Side-chain swaps in a minibinder against a BamA POTRA domain

The target was a POTRA domain of Haemophilus influenzae BamA, a protein that helps assemble outer membrane proteins.

Target sequence: YDLRSARIIGNLGGMSAELEPLLSALHLNDTFRRSDIADVENAIKAKLGERGYGSATVNSVPDFDDANKTLAITLVVDAG

The starting design was a helical minibinder of 84 residues: SKAELLEEFIEDKEEKLRKNPNENFVAGPLLLALEKSKNKIEKKDIIKLAKKVLKILDKAKSKNPEEIKEIKKKIKEIIKKAKS

Predicted structure:
């Protein structure tokens, strides 16, 4: 499956503008790799930690598109 | 396969809960993953994976046990619908 898109939702602690650029590390329209998602999850947690959200959580949710053999990833964030 | 990819996402959250069992930060995402996949994966596979999620949530220790109970209820409804 190829990665079609990614988005961030949830409680971002008002940091949407700082977190959205972290998605640029994902390789859209290329083979999906779980390691890439884990790296972005960790980057989000680190950015939130810099702003005082030391207990922040990030979890990915896949949404499959069989017609195109792709998936979309939603990153669910809770700043805490 | 889709079922294998979904299982890997579920196992990642099981590992997170294993490392930090006092946090119930995975329950909502696990429910959402099942909801998004329940009509895209074979009924036997969604039943298997939903039961795996229930087992994972039985290990969760949460300050909000009522939220976990509601999430488990919704997952059981997914299983029931898949069996009907």
């Amino acid at each position: 499956y190829d990665l079609r898109s990614a988005r961030i939702i949830g409680n971002l602690g008002g940091m949407s503008a700082e977190l959205e650029p972290l998605l640029s590390a994902l390789h859209l329209n290329d083979t999906f790799r779980r390691s890439d998602i884990a790296d972005v999850e960790n980057a989000i947690k680190a950015k939130l930690g810099e702003r005082g959200y030391g207990s922040a959580t990030v979890n990915s949710v896949p949404d499959f598109d069989d017609a195109n053999k792709t998936l979309a990833i939603t990153l669910v964030v809770d700043a805490g | 396969s889709k079922a294998e990819l979904l299982e890997e996402f579920i196992e990642d959250k099981e590992e997170k809960l294993r490392k930090n069992p006092n946090e119930n930060f995975v329950a909502g995402p696990l429910l959402l993953a099942l909801e998004k996949s329940k009509n895209k994966i074979e009924k036997k596979d969604i039943i298997k994976l939903a039961k795996k999620v229930l087992k994972i949530l039985d290990k969760a220790k949460s300050k909000n046990p009522e939220e976990i109970k509601e999430i488990k209820k919704k997952i059981k409804e997914i299983i029931k619908k898949a069996k009907s």

The site ran along a target strand from Thr57 to Phe64. Tyr1 and Asp66 lay near the Phe64 end, Phe32, Pro62 and Ile73 formed a hydrophobic patch, and a neighbouring helix presented Arg34 and Glu41. Every structure and binding outcome here was computed, and none was measured.

The first candidate carried the swap F25S, after which the binder was predicted to bind more tightly. Phe25, in a binder loop, had rested against target Thr57 and made a backbone hydrogen bond to Asn59. Serine kept both contacts and added another hydrogen bond to Asn59. A bulky aromatic ring may have been a poor match for this polar stretch. The candidate became the working design, the one on which further swaps were made.

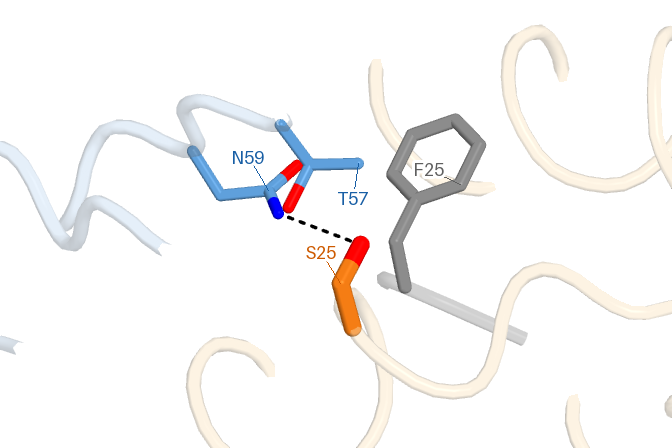
F25S beside target Thr57 and Asn59, with the old side chain gray, the new one orange and target residues blue. The close-ups each come from a single predicted structure, whose polar contacts are dashed; the text follows the consensus of the predictions, so the two can differ.

The next candidate paired E23Q with S25A in that loop, and the predicted effect on binding was neutral. Gln23 only grazed target Gly54, Ser55 and Thr57. Ala25 gave up the hydrogen bonds to Asn59 and the packing against Thr57, while binder Asn24 settled against Thr57 instead. Either serine's bonds mattered little or other contacts compensated. Neither swap was kept.

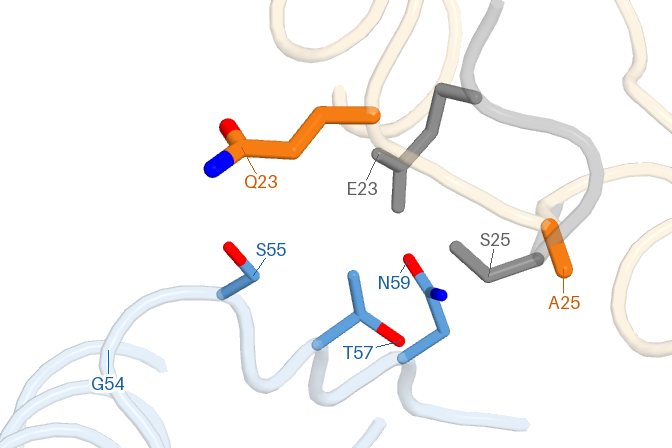
S25A and E23Q near target Gly54, Ser55, Thr57 and Asn59.

My read on K13Q with S25F was a large loss in predicted affinity. Lys13, on the binder's first helix, had lain against target Asn59 and hydrogen-bonded to the Ser60 backbone, while S25F undid the earlier swap. The binder could not be placed reliably on the target, so no new contacts could explain the loss or divide it between the swaps. Both were dropped.

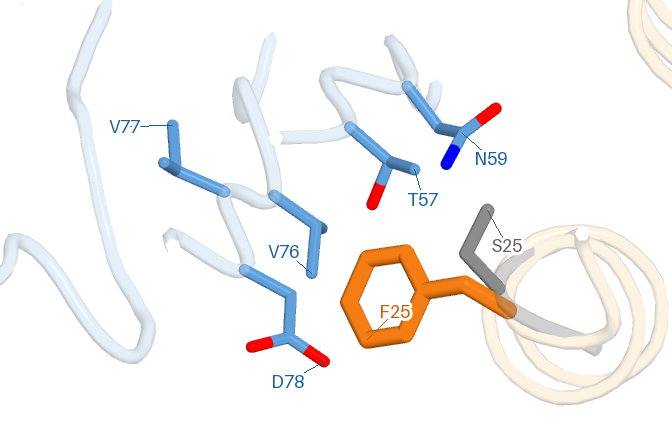
S25F with target Thr57, Asn59, Val76, Val77 and Asp78.

With K2L included, the binder was expected to track the working design closely. Lys2, at the start of the first helix, had touched target Tyr1, Phe64 and Asp66, forming a salt bridge with the last. Leucine retained packing against Phe64 and Asp66 only. The salt bridge therefore seemed dispensable, but the swap offered no advantage and was set aside.

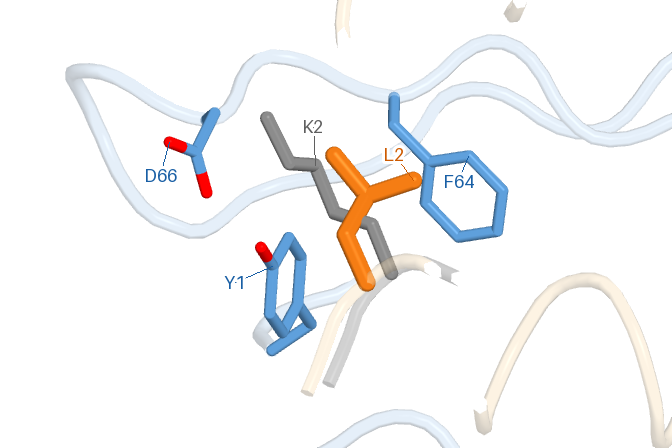
K2L beside target Tyr1, Phe64 and Asp66.

After K2A and S62T together, the modelled binding was tighter. Ala2 sat against target Phe64 and made a backbone hydrogen bond to Tyr1, with no bridge to Asp66. Binder position 62, in a loop, had no lasting target contact before or after. Alanine's small size and preference for helices may have helped, although neither swap was tested alone. Both entered the working design.

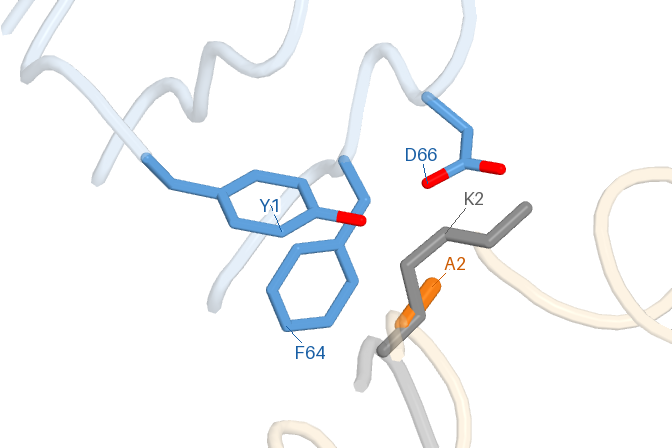
K2A beside target Tyr1, Phe64 and Asp66.

For D12Q, the computed effect on binding was unfavorable. Asp12, on the binder's first helix, had formed a salt bridge with target Arg34. Neutral glutamine hydrogen-bonded to target Glu41 and Ser60 instead, and binder Lys16 came near the similarly charged target Lys45. The new hydrogen bonds apparently could not replace the charge pair, so Asp12 stayed.

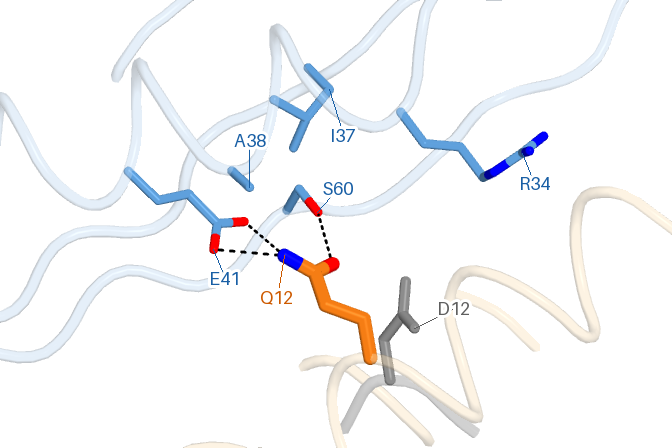
D12Q among target Arg34, Ile37, Ala38, Glu41 and Ser60.

I read the prediction for L5I with K13H as probably no real difference in affinity. On the first helix, Ile5 covered target Tyr1 and Phe64 as leucine had. His13 kept the hydrogen bond to the target's Ser60 backbone, lost a further bond to that residue and leaned on Asn59. Binder Ala2 also lost its bond to Tyr1. The main contacts survived, and the working design was left alone.

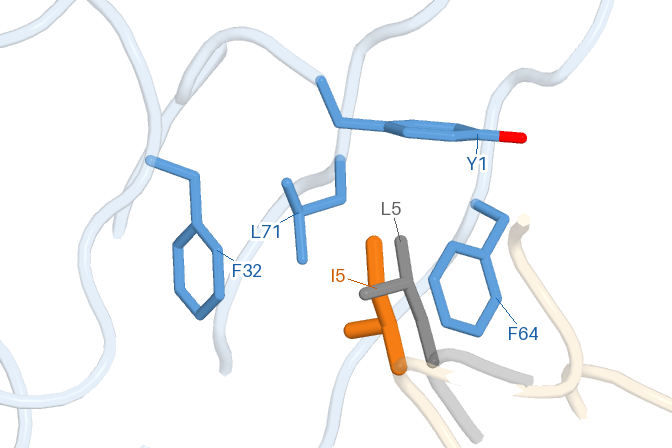
L5I near target Tyr1, Phe32, Phe64 and Leu71.

A binder carrying E23N was expected to match the working design. Glu23 had made no stable contact from its loop, and the shorter, uncharged asparagine merely brushed target Thr57. Binder Ser25 gained a hydrogen bond to Thr57 without evident benefit. Position 23 seemed too peripheral to matter much, and the swap was not retained.

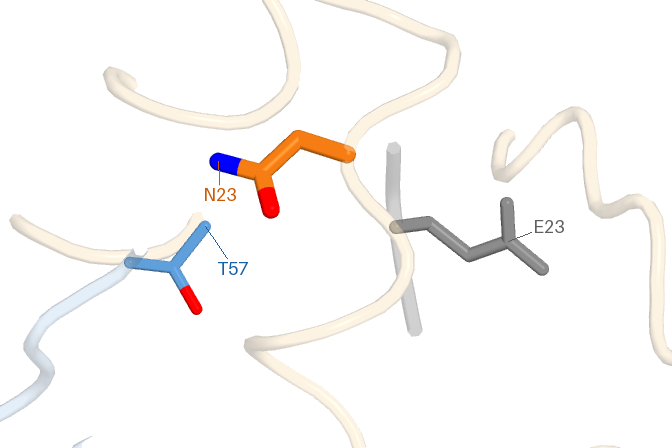
E23N beside target Thr57.

After K13H and A33S, predicted binding was much as before. Histidine again met target Asn59 and the Ser60 backbone. On the binder's second helix, Ala33 had only skimmed target Val61 and Pro62, and serine added an equally faint touch on Ser60. Hydrogen bonds appeared from binder Glu23 and Ser25 to target Thr57, but these extra polar contacts brought no net gain. Neither swap went forward.

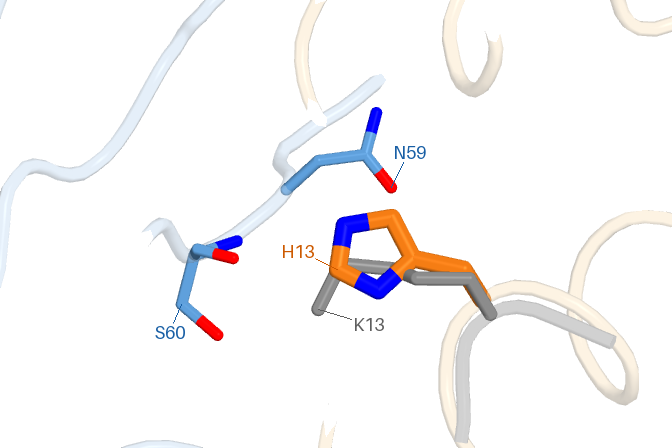
K13H beside target Asn59 and Ser60.

The swap K40R had an unfavorable effect on modelled binding. From a binder loop, arginine preserved lysine's salt bridge to target Asp63 and its hydrogen bond to the Phe64 backbone, but brought its positive charge close to target Arg4. Elsewhere, binder Phe9 left target Phe32 and Ile73 and touched Val61, and Lys13 lost a bond to target Ser60. Repulsion and disturbed hydrophobic packing were both plausible causes. Lys40 stayed.

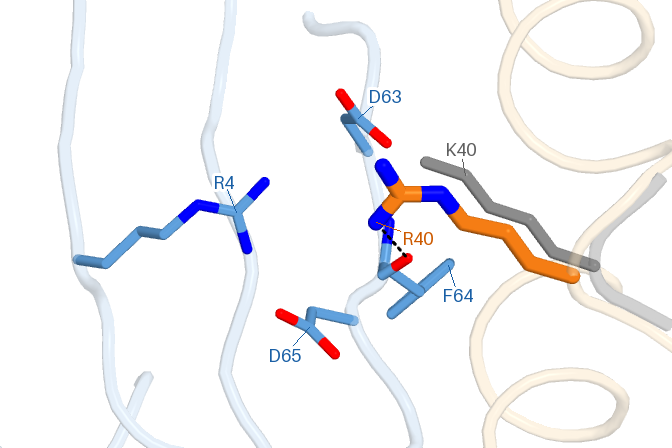
K40R among target Arg4, Asp63, Phe64 and Asp65.

My read on K13T with S25Q was no real change in predicted affinity. The short Thr13 hardly reached target Asn59 and no longer bonded to Ser60, and binder Lys16 lost its bond to Asn59. Gln25 preserved serine's packing on target Thr57 and its backbone bond to Asn59, a bond that needs no particular side chain. Both positions appeared tolerant, and neither swap was adopted.

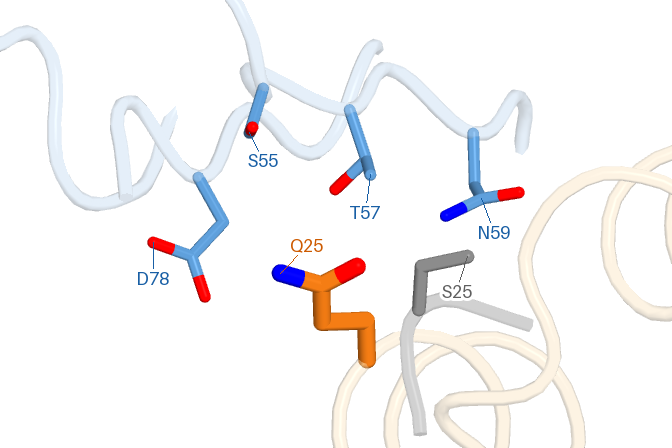
S25Q near target Ser55, Thr57, Asn59 and Asp78.

With K13Y and V26Q in place, the binder was expected to keep level with the working design. Tyr13 lay against target Asn59 and bonded to the Ser60 backbone. On the second helix, Gln26 traded valine's light touch on Asn59 for packing against target Thr57, while binder Ser25 shifted from Thr57 to target Asp78. Binder Ala2 and Lys16 each lost a hydrogen bond. The contacts seemed rearranged more than improved, and the pair was set aside.

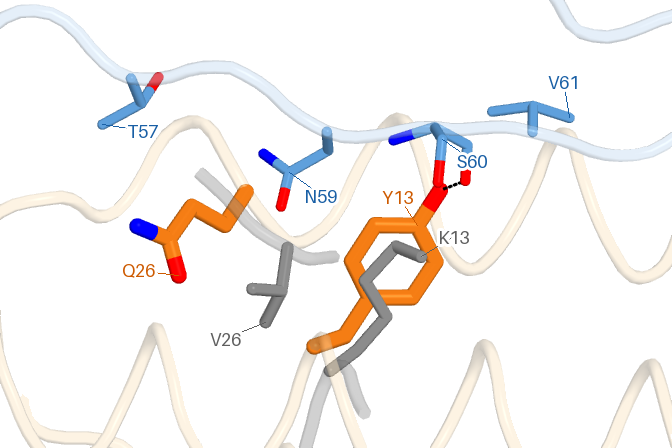
K13Y and V26Q along target Thr57, Asn59, Ser60 and Val61.

After K36L and P65K, the binder was predicted to bind slightly more tightly. Lys36, on the second helix, had packed against target Asp63 but stood close to the positive Arg7. Leucine kept the packing and removed that likely repulsion. Binder position 65, on the fourth helix, made no persistent target contact either way, though replacing a proline can affect helix stability. The small gain could not be assigned to one swap, and both joined the working design.

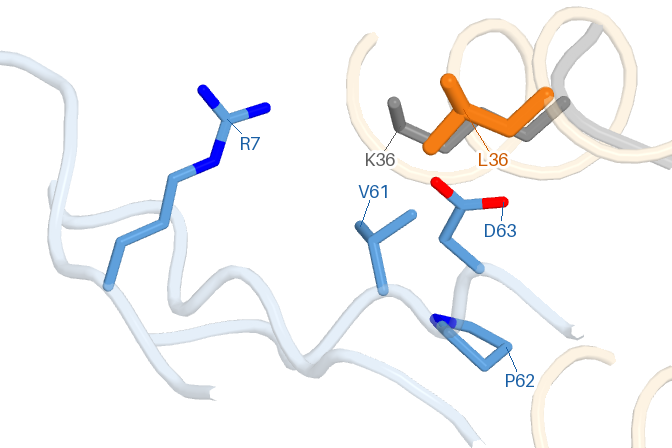
K36L near target Arg7, Val61, Pro62 and Asp63.

The next candidate tried L5I alone, and its computed effect on binding was favorable. Isoleucine touched the same target residues as leucine, Tyr1 and Phe64, so the contacts did not explain the gain. The swap had made no difference alongside K13H on an earlier working design, which suggested that any advantage of its branched shape depended on the surrounding sequence. Ile5 was carried forward.

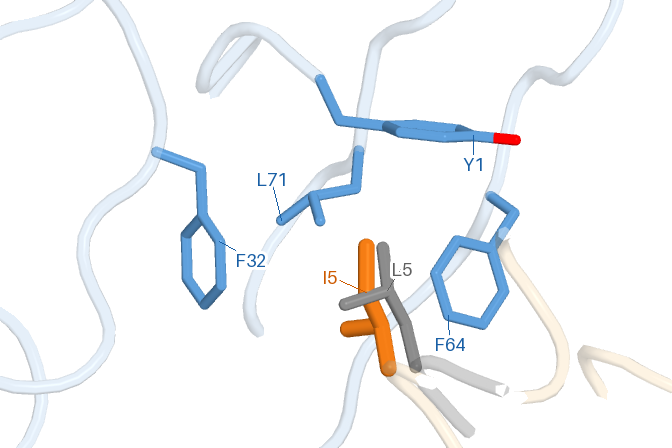
L5I with target Tyr1, Phe32, Phe64 and Leu71.

I read K13G as probably making no difference to modelled affinity. Glycine gave up lysine's packing against target Asn59 and its hydrogen bond to the Ser60 backbone. Meanwhile, binder Phe9 reached target Arg34, and binder Glu23 reached target Thr57. That a whole side chain could go suggested that its contacts had contributed little or were easily offset. The working design kept Lys13.

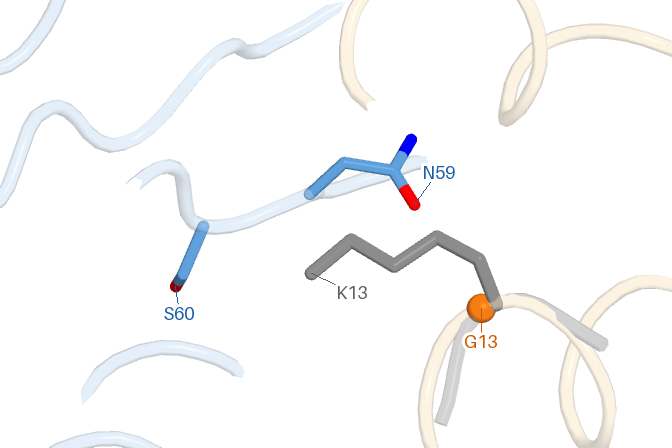
K13G beside target Asn59 and Ser60.

With K16Q included, the binder was expected to bind far more weakly than the working design. Lys16, one helical turn beyond Lys13, had hydrogen-bonded to the target's Val58 backbone and to Asn59, whereas glutamine scarcely reached Asn59. Farther along the helix, binder Glu8 lost its packing on target Arg34, and Phe9 lost target Phe32 and Ile73 while gaining Val61. The long, charged lysine may have held the helix in register along the strand. The swap was rejected.

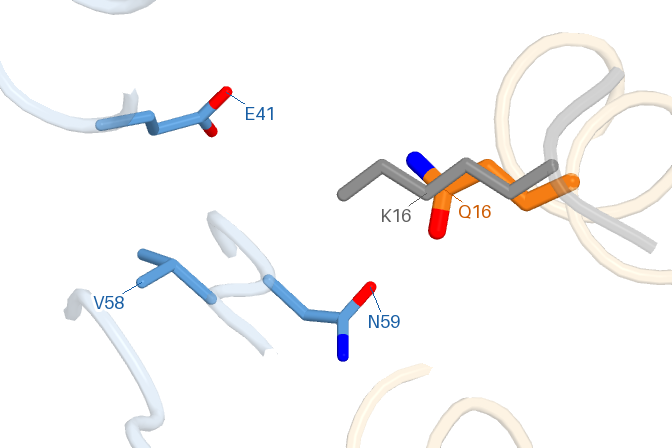
K16Q near target Glu41, Val58 and Asn59.

The best design overall thus carried K2A, L5I, F25S, K36L, S62T and P65K. It was predicted to bind far better than the starting design, with moderate confidence in the modelled interface.

Final sequence: SAAEILEEFIEDKEEKLRKNPNENSVAGPLLLALELSKNKIEKKDIIKLAKKVLKILDKAKTKNKEEIKEIKKKIKEIIKKAKS

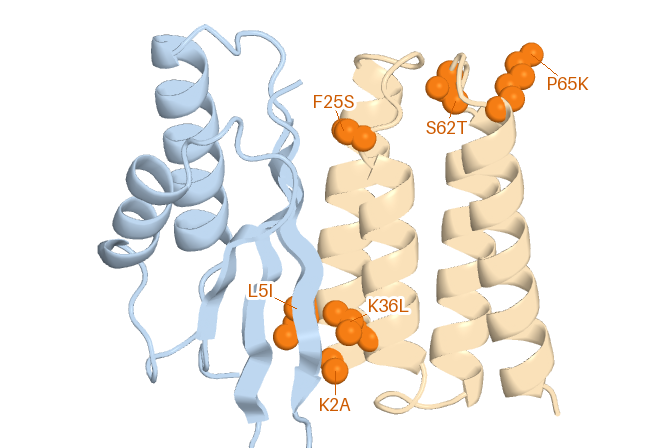
The final complex, with the target pale blue, the binder pale orange and side chains that differ from the start as orange spheres.

Taken together, the predictions favored a binder held by a few well-placed charged side chains: Lys16 reaching target Val58 and Asn59, Asp12 pairing with target Arg34 alongside Glu8, and Lys40 pairing with target Asp63. Binder Phe9 covered the hydrophobic patch. It was never swapped, but it lost target Phe32 and Ile73 in two candidates with weaker predicted binding. Binder Leu6, Pro29 and Leu32 supplied further packing and were likewise untested.

Around that core, the predictions favored nonpolar residues against target Tyr1 and Phe64, with isoleucine at binder position 5 and alanine at 2, along with serine at 25 and an uncharged leucine at 36. The support for Ala2 and Leu36 came only from paired swaps. Binder positions 13 and 23 accepted varied side chains in most candidates. The things to avoid were glutamine at 12 or 16, phenylalanine at 25, and arginine at 40, where its charge approached the target's Arg4.